# A helical minibinder against a Thermoflavimicrobium EthD domain-containing protein

The starting design was an 85-residue minibinder that laid three helices against a surface of helices and strands on its target, an EthD domain-containing protein from Thermoflavimicrobium. All structures and binding outcomes here were computed, not measured.

Target sequence: MNMKLKFTMLFRYHEETKDTDAFANYLRTQIIPNILKIKGISHVELCHFVPFSFISPNVELDETKYLFQLDMYYESDEAFQQAVSSFNDSFLVEEMIRAGDYIDLYLSYIEPFYKEEMY

Starting binder sequence: MLELFLEMAGHSKNKIVIFLILLNAYFNDKKSEGKLDKESVELIEKAIKRIKKELKKSKKDKTTEKLEKELDEFEKEFNEFKKKQ

Modelled complex:
């Protein structure tokens, strides 16, 4: 049984990311379109983290806090291997180098759990 | 390189592994085109420097030694290809 994979980028609070509307627009218009060209990707999700200020107004933003999560989904190990072996986008390489101080990267296997539809 | 990634999945060093994997794929694609233009050379050099910076931040262990070896092998191949152009 092939497990699905997810490649995750977490974007920390940073001089480059603190203007959240501008950074989200950058991701939508510059990053995600190029990510979607990568072979093997099934889809992409951009998660906007809800500010904790309405839950805990004393929490200060610093470089330990995340503002966005970008997920890239793959249907199998083989799909991920295809993406890696065929990767050739110089713009994405340059942007990952530039963003290296404020991104964290993870690869994970997905173990899904479903509930029956009740509606 | 995929084998190294699978061995290290979930490690604190997975950013380094991912950078190395992507850099290898990028270089091999440009190598298959028969040339590295100036922009590609500069980009690869910046990426190597970035990965070395990340390795210096990391705790020295068996994993970092493997990654350093992989980076050294990549850098050697890259430099050899540059000389042939």
């Amino acid at each position: 049984m092939n497990m699905k994979l997810k490649f995750t980028m977490l974007f920390r609070y940073h001089e480059e990311t603190k203007d959240t509307d501008a950074f989200a627009n950058y991701l939508r218009t510059q990053i995600i379109p190029n990510i979607l060209k990568i072979k093997g990707i099934s889809h992409v999700e951009l998660c906007h983290f809800v500010p904790f200020s309405f839950i805990s107004p004393n929490v200060e933003l610093d470089e330990t806090k995340y503002l966005f999560q970008l997920d890239m989904y793959y249907e199998s190990d083989e799909a991920f291997q295809q993406a890696v072996s065929s990767f050739n986008d110089s713009f994405l390489v340059e942007e990952m180098i530039r963003a290296g101080d404020y991104i964290d990267l993870y690869l994970s296997y997905i173990e899904p759990f479903y509930k029956e539809e009740m509606y | 390189m995929l084998e190294l990634f699978l061995e290290m999945a979930g490690h604190s060093k997975n950013k380094i592994v991912i950078f190395l994997i992507l850099l290898n794929a990028y270089f091999n694609d440009k190598k298959s085109e028969g040339k590295l233009d100036k922009e590609s050379v500069e980009l690869i050099e910046k990426a190597i420097k970035r990965i070395k910076k990340e390795l210096k931040k990391s705790k020295k262990d068996k994993t970092t030694e493997k990654l350093e070896k992989e980076l050294d092998e990549f850098e050697k191949e890259f430099n050899e290809f540059k000389k042939k152009q």

The binder's second helix formed the middle of the interface. Its Asn14 and Lys15 hydrogen-bonded to the target backbone, while its Ile18, Phe19, Ile21 and Leu22 covered a hydrophobic patch of target Phe7, Val84, Phe87, Met96 and Leu105. On one flank, the first helix rested against target Phe80, Gln81 and Leu107. On the other, the third helix crossed target Ile97 and formed salt bridges with target Asp101.

1. For p.Asn14Met, predicted binding moved downward. Binder Asn14 had hydrogen-bonded to the backbone of target Leu105, and the variant could not be placed reliably. Methionine is longer and lacks the polar amide, so it probably suited this spot beside a strand poorly.

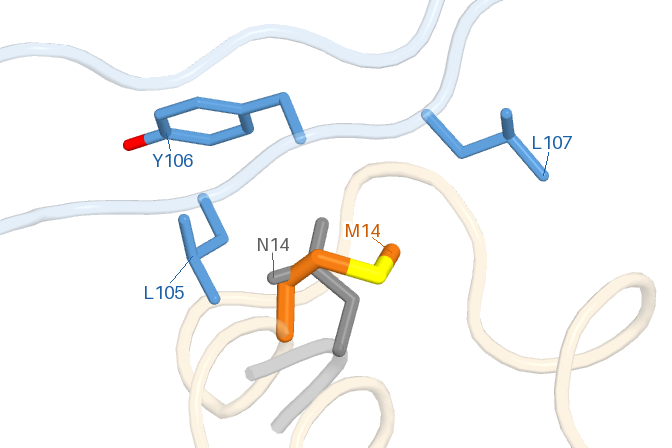
The p.Asn14Met swap, with the old side chain gray, the new one orange, and target Leu105, Tyr106 and Leu107 blue. Throughout, dashed lines are the polar contacts of just the one model drawn; the discussion ignores those that don't recur across predictions.

2. Against the target, p.Ile21Ser made for a worse predicted binder. Binder Ile21 had rested on target Val84, a simple hydrophobic pairing. No dependable pose emerged, but a small, polar serine would presumably have left that valine less well covered.

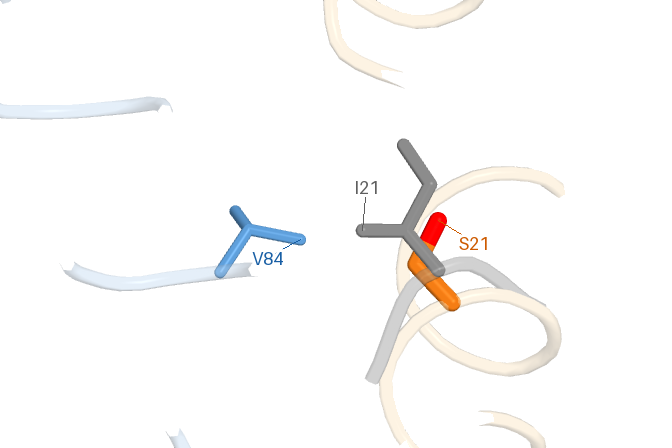
The p.Ile21Ser swap beside target Val84.

3. When it came to p.Phe19Ile + p.Leu22Asn, modelled binding got far worse. Binder Phe19 had lain against target Met96 and Leu105, and binder Leu22 against target Phe87 and Met96. The variant had no convincing placement. Losing the ring or putting an amide into this oily patch could each have been responsible.

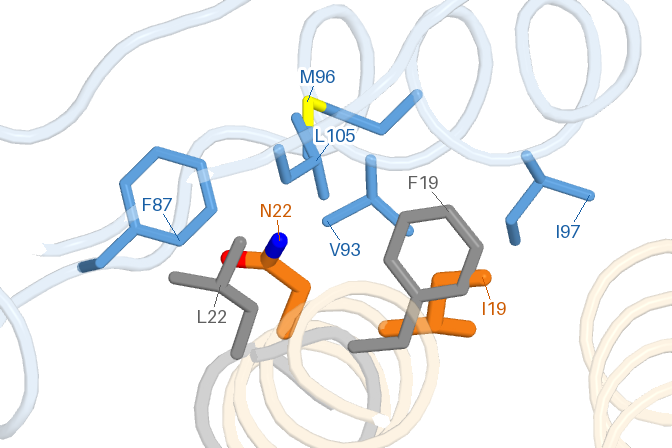
The p.Phe19Ile + p.Leu22Asn swaps among target Phe87, Met96 and Leu105.

4. For the p.Phe5Met + p.Leu43Tyr variant, predicted binding deteriorated sharply. Binder Phe5 had touched target Phe80 and Leu107, while binder Leu43 had nestled among target Ser90, Val93, Glu94 and Ile97. Tyrosine may have crowded that niche, or methionine may have been a poor substitute for a flat ring. With both flanks altered and the pose uncertain, neither could be singled out.

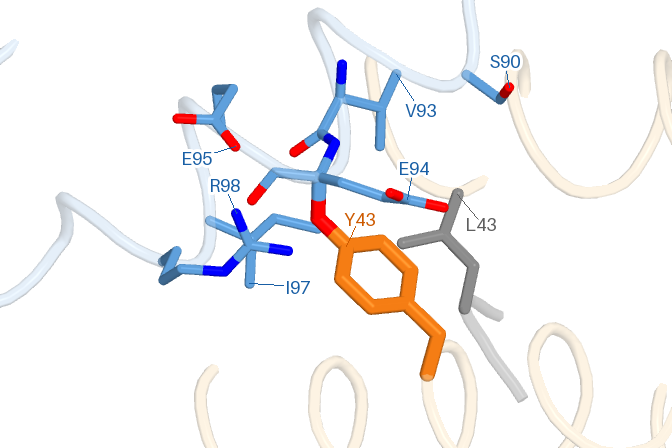
The p.Leu43Tyr swap near target Ser90, Val93, Glu94 and Ile97.

5. Once p.Tyr26Asn + p.Lys46Met was in the sequence, expected affinity was lower. Binder Tyr26 had spread over target Asn88, Asp89, Ser90 and Val93, where a loop enters a helix, and binder Lys46 had leaned on target Ile97. The new contacts could not be trusted, though asparagine offers much less surface and methionine removes a charge.

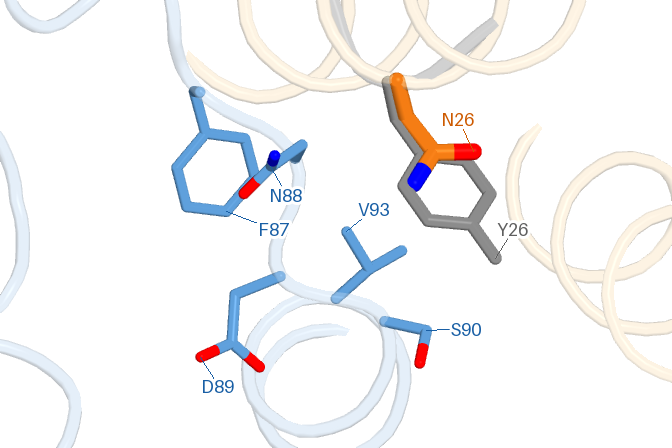
The p.Tyr26Asn swap, overlaid on the earlier pose, near target Asn88, Asp89, Ser90 and Val93.

6. With p.Tyr26Leu, the binder ranked below the baseline in predicted binding. It found no well-defined position, which suggested that hydrophobicity alone could not replace the tyrosine's broad contact with the target loop in this setting.

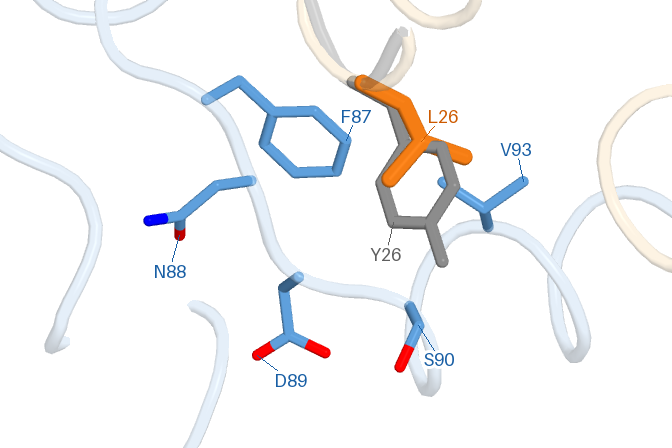
The p.Tyr26Leu swap, overlaid on the earlier pose, beside target Asn88, Asp89, Ser90 and Val93.

7. For p.Ala25Val, the direction of computed binding was downward. Binder Ala25 had sat against target Phe87. The variant's placement was unclear, but a branched side chain may have been too bulky there, and valine also favors helices less than alanine does.

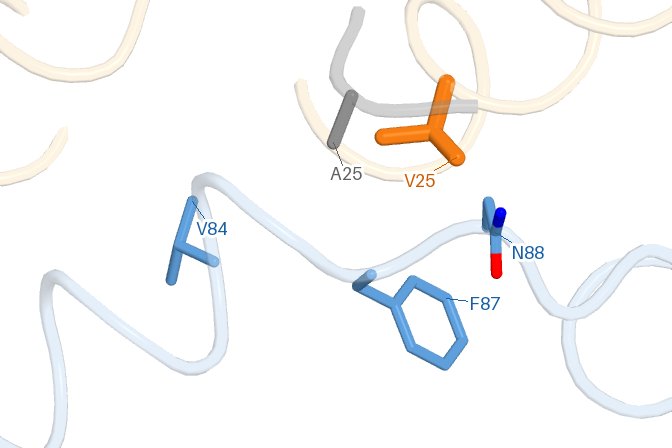
The p.Ala25Val swap next to target Val84, Phe87 and Asn88.

8. Against the target, p.Tyr26His made for a weaker modelled binder. Histidine kept a ring facing the target loop, but a smaller, more polar one, and gave no reliable complex. The starting arrangement seemed to prefer the full tyrosine.

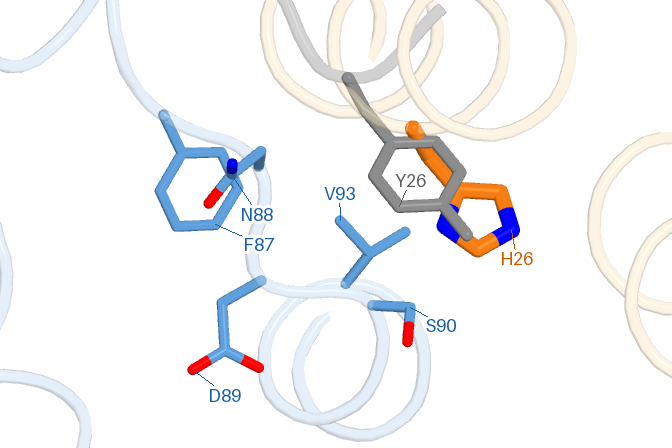
The p.Tyr26His swap facing target Asn88, Asp89, Ser90 and Val93.

9. As for p.Asn14Ser + p.Lys30Ile, predicted binding stayed about where it was. Binder Ser14 preserved the hydrogen bond to the backbone of target Leu105, suggesting that another small polar residue could serve. Binder Lys30 had only grazed target Asn88, and isoleucine made no lasting contact. Elsewhere, binder Arg50 gained a hydrogen bond to the backbone of target Ile97, and binder Tyr26 lost touch with target Asp89. Neither swap was kept.

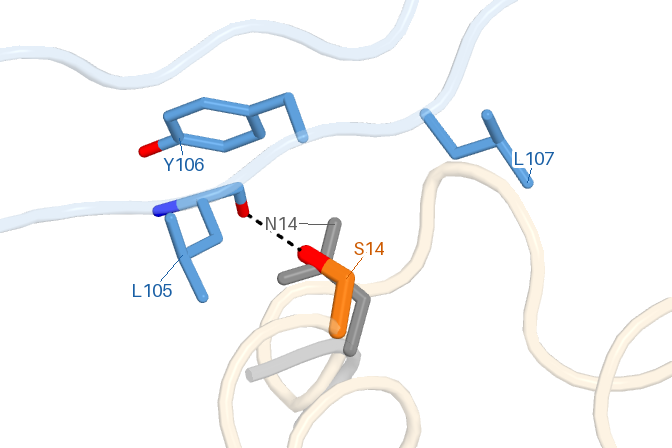
The p.Asn14Ser swap alongside target Leu105, Tyr106 and Leu107.

10. For the p.Leu6Trp + p.Ala25Phe variant, computed binding deteriorated. Binder Leu6 had merely brushed target Tyr109, whereas binder Ala25 had been right against target Phe87. Crowding at position 25 would agree with the valine result, but without a credible pose the tryptophan could not be excluded. The starting design remained the baseline.

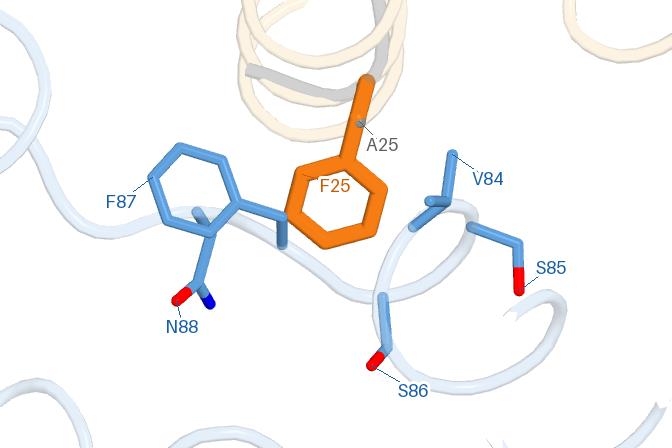
The p.Ala25Phe swap, overlaid on the earlier pose, near target Val84, Phe87 and Asn88.

11. Once p.Asn14Thr + p.Tyr26Leu was in place, predicted affinity was higher, and this became the baseline. Binder Thr14 packed against target Leu105 and Tyr106 in place of the old backbone hydrogen bond. The pose shifted, and binder Leu26 met target Glu94 and Ile97 on the helix, away from the loop that tyrosine had covered. Binder Phe19 picked up target Gly100 and Ile103, and binder Leu22 gained target Val93, while contacts such as binder Asp29 with target Asn88 disappeared. Since the leucine alone had scored worse, threonine evidently mattered, perhaps because its methyl group helped seat the new pose. Whether it would have helped alone was not tested.

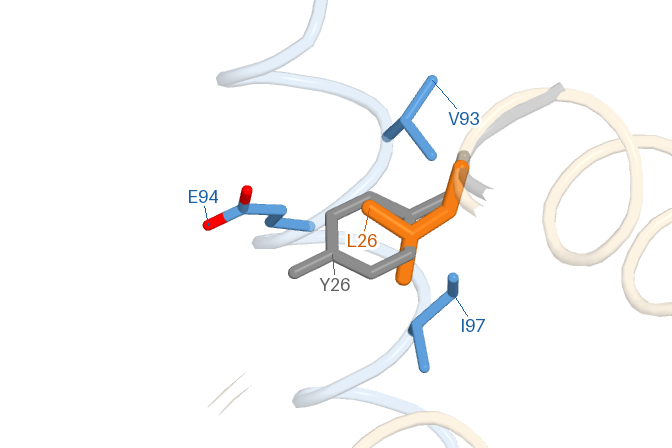
The p.Tyr26Leu swap, with the old binder overlaid on the new pose, beside target Val93, Glu94 and Ile97.

12. With p.Phe19Met + p.Leu22Met, predicted binding fell far below the baseline. Binder Phe19 had spanned the target from helical Met96 to strand residues Ile103 and Leu105, and binder Leu22 had covered target Val93, Met96 and Ile97. Both replacements were hydrophobic, yet no secure pose resulted. This patch probably needed particular shapes that two flexible chains did not supply.

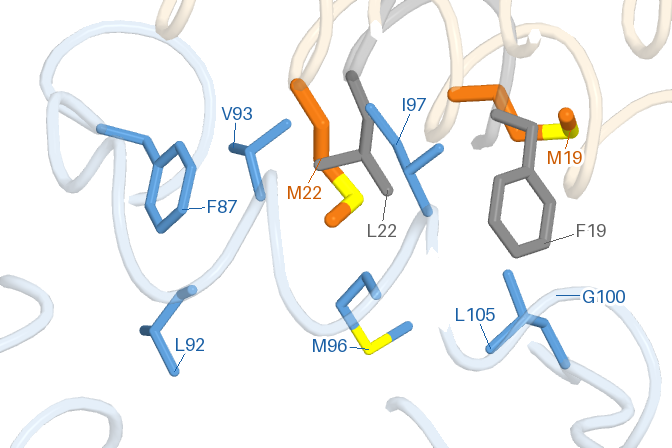
The p.Phe19Met + p.Leu22Met swaps among target Val93, Met96, Ile97 and Leu105.

13. For p.Leu6Ser + p.Thr14Met, modelled binding went steeply downward. Binder Ser6 lost the leucine's contact with target Gln81, and binder Met14 reached target Leu107 instead of Leu105 and Tyr106. Binder Phe19 also came away from target Ile103 and Leu105, and binder Lys15 lost its salt bridge to target Asp104. The long methionine may have pried the binder off the strand, consistent with the first variant, although the serine could have contributed.

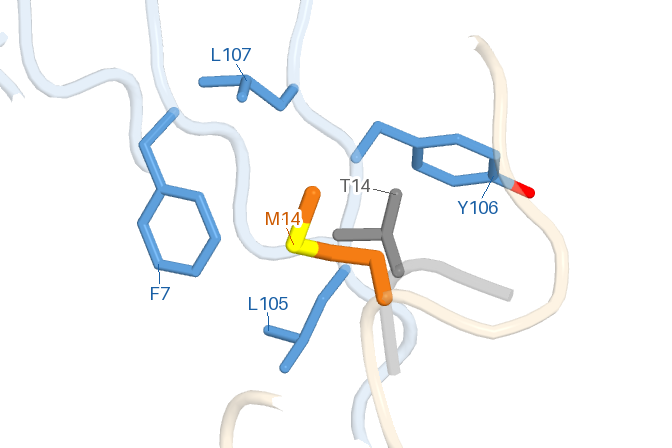
The p.Thr14Met swap near target Phe7, Leu105, Tyr106 and Leu107.

14. Against the target, p.Leu6Phe made for an essentially unchanged binder in the prediction. Phenylalanine gave up the contact between binder Leu6 and target Gln81 without a steady replacement, so that contact seemed dispensable. The swap was not carried forward.

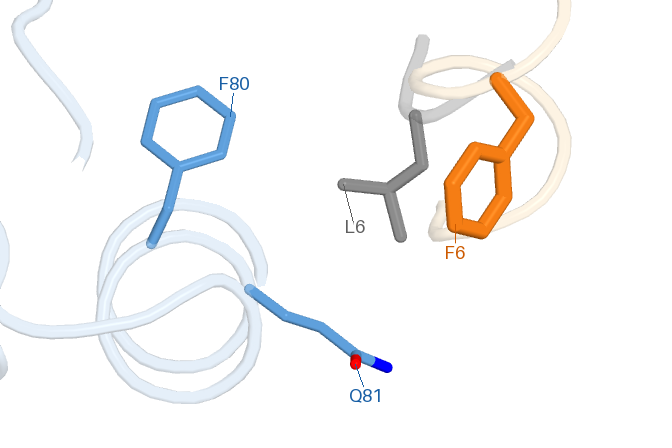
The p.Leu6Phe swap beside target Phe80 and Gln81.

15. When it came to p.Arg50Ile, predicted binding got far better, and the variant became the baseline. Binder Arg50 had formed a salt bridge with target Asp101, hydrogen-bonded to the backbone of target Ile97 and touched target Gly100. Isoleucine kept only the glycine contact. Meanwhile, binder Lys15, Lys46 and Ala47 gained packing against target Leu105, Arg98 and Ile97, respectively, although binder Lys15 lost its bridge to target Asp104 and binder Phe19 left target Ile97. Glycine leaves a shallow hollow on a helix, and a compact hydrophobic residue may have covered it better, letting the neighbors settle without the cost of partly burying a charge.

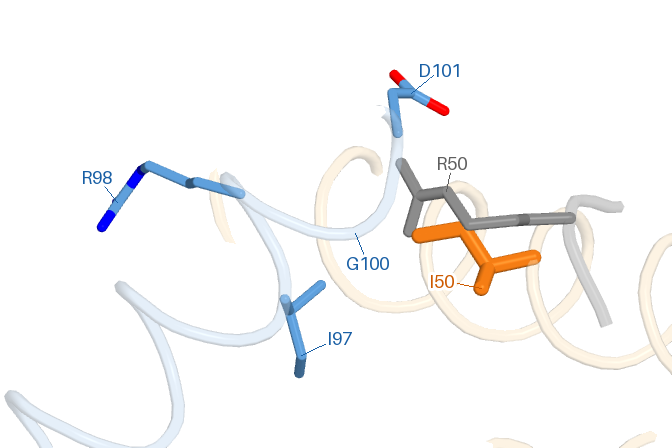
The p.Arg50Ile swap facing target Ile97, Arg98, Gly100 and Asp101.

16. For the p.Lys15Glu + p.Glu39Leu variant, expected binding deteriorated greatly. Binder Lys15, despite lying near the positive target Arg12, had hydrogen-bonded to the backbone of target Gly100 and Ile103. Binder Glu39 had paired with target Arg98. No trustworthy pose remained, but glutamate cannot donate to backbone carbonyls and leucine cannot form a salt bridge. Either loss might have outweighed relief of the repulsion.

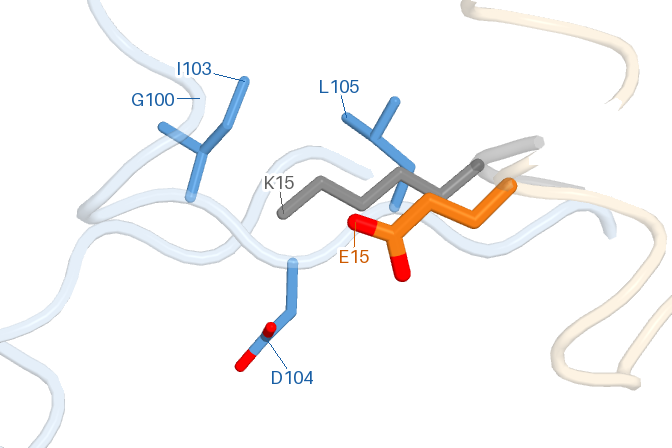
The p.Lys15Glu swap near target Gly100, Ile103, Asp104 and Leu105.

17. Once p.Lys46Leu + p.Ile50Pro was in the sequence, computed affinity was far lower. Binder Lys46 had packed against target Arg98, hydrogen-bonded to its backbone and paired with target Asp101, whereas leucine scarcely reached the arginine. Binder Pro50 still touched target Gly100, but proline tends to distort a helix, so either swap could have done the damage. A new backbone hydrogen bond joined binder Gly10 to target Leu107, yet binder Lys30 lost its salt bridge to target Glu94, and binder Glu54 approached the like-charged target Asp104.

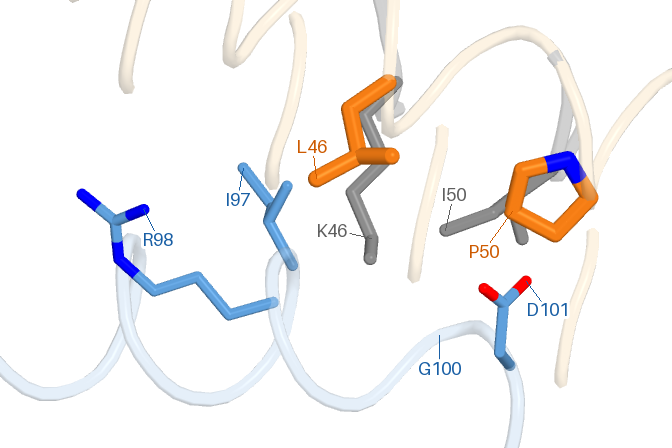
The p.Lys46Leu + p.Ile50Pro swaps beside target Ile97, Arg98, Gly100 and Asp101.

The best design overall carried p.Asn14Thr + p.Tyr26Leu + p.Arg50Ile. It was predicted to bind far better than the start, and its interface was modelled with confidence.

Final binder sequence: MLELFLEMAGHSKTKIVIFLILLNALFNDKKSEGKLDKESVELIEKAIKIIKKELKKSKKDKTTEKLEKELDEFEKEFNEFKKKQ

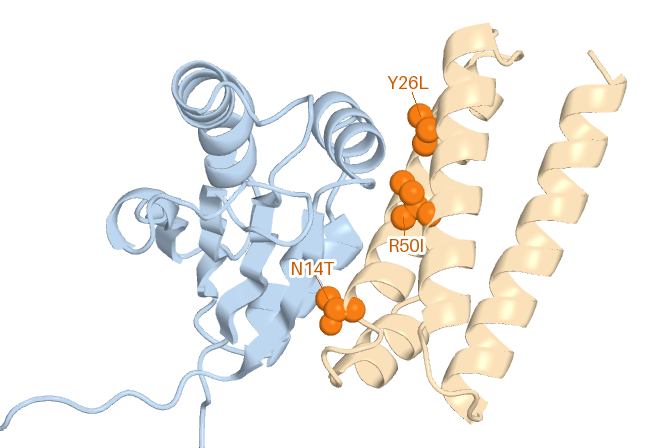
The final complex, with the target pale blue, the binder pale orange and the side chains changed from the start as orange spheres.

The predictions favored a well-fitted hydrophobic face on the binder's second helix, with Phe19 and Leu22 at its center and Ile18 and Ile21 alongside. They preferred a small alanine at binder position 25, a short residue at 14 beside the target strand, and leucine at 26 when Thr14 accompanied it. The clearest single gain came from binder Ile50 over target Gly100. Around this core, the favored model used binder Lys15 to bond to the target backbone, and binder Lys30, Glu39 and Lys46 to pair with target Glu94, Arg98 and Asp101, respectively.

In the binder, the predictions argued against methionine at 14, serine at 21, added bulk at 25 and replacing Tyr26 on its own. On the less direct evidence of paired swaps, they also favored leaving Phe5, Phe19, Leu22 and Leu43 intact, preserving the charges at 15, 39 and 46, and keeping proline out of the third helix.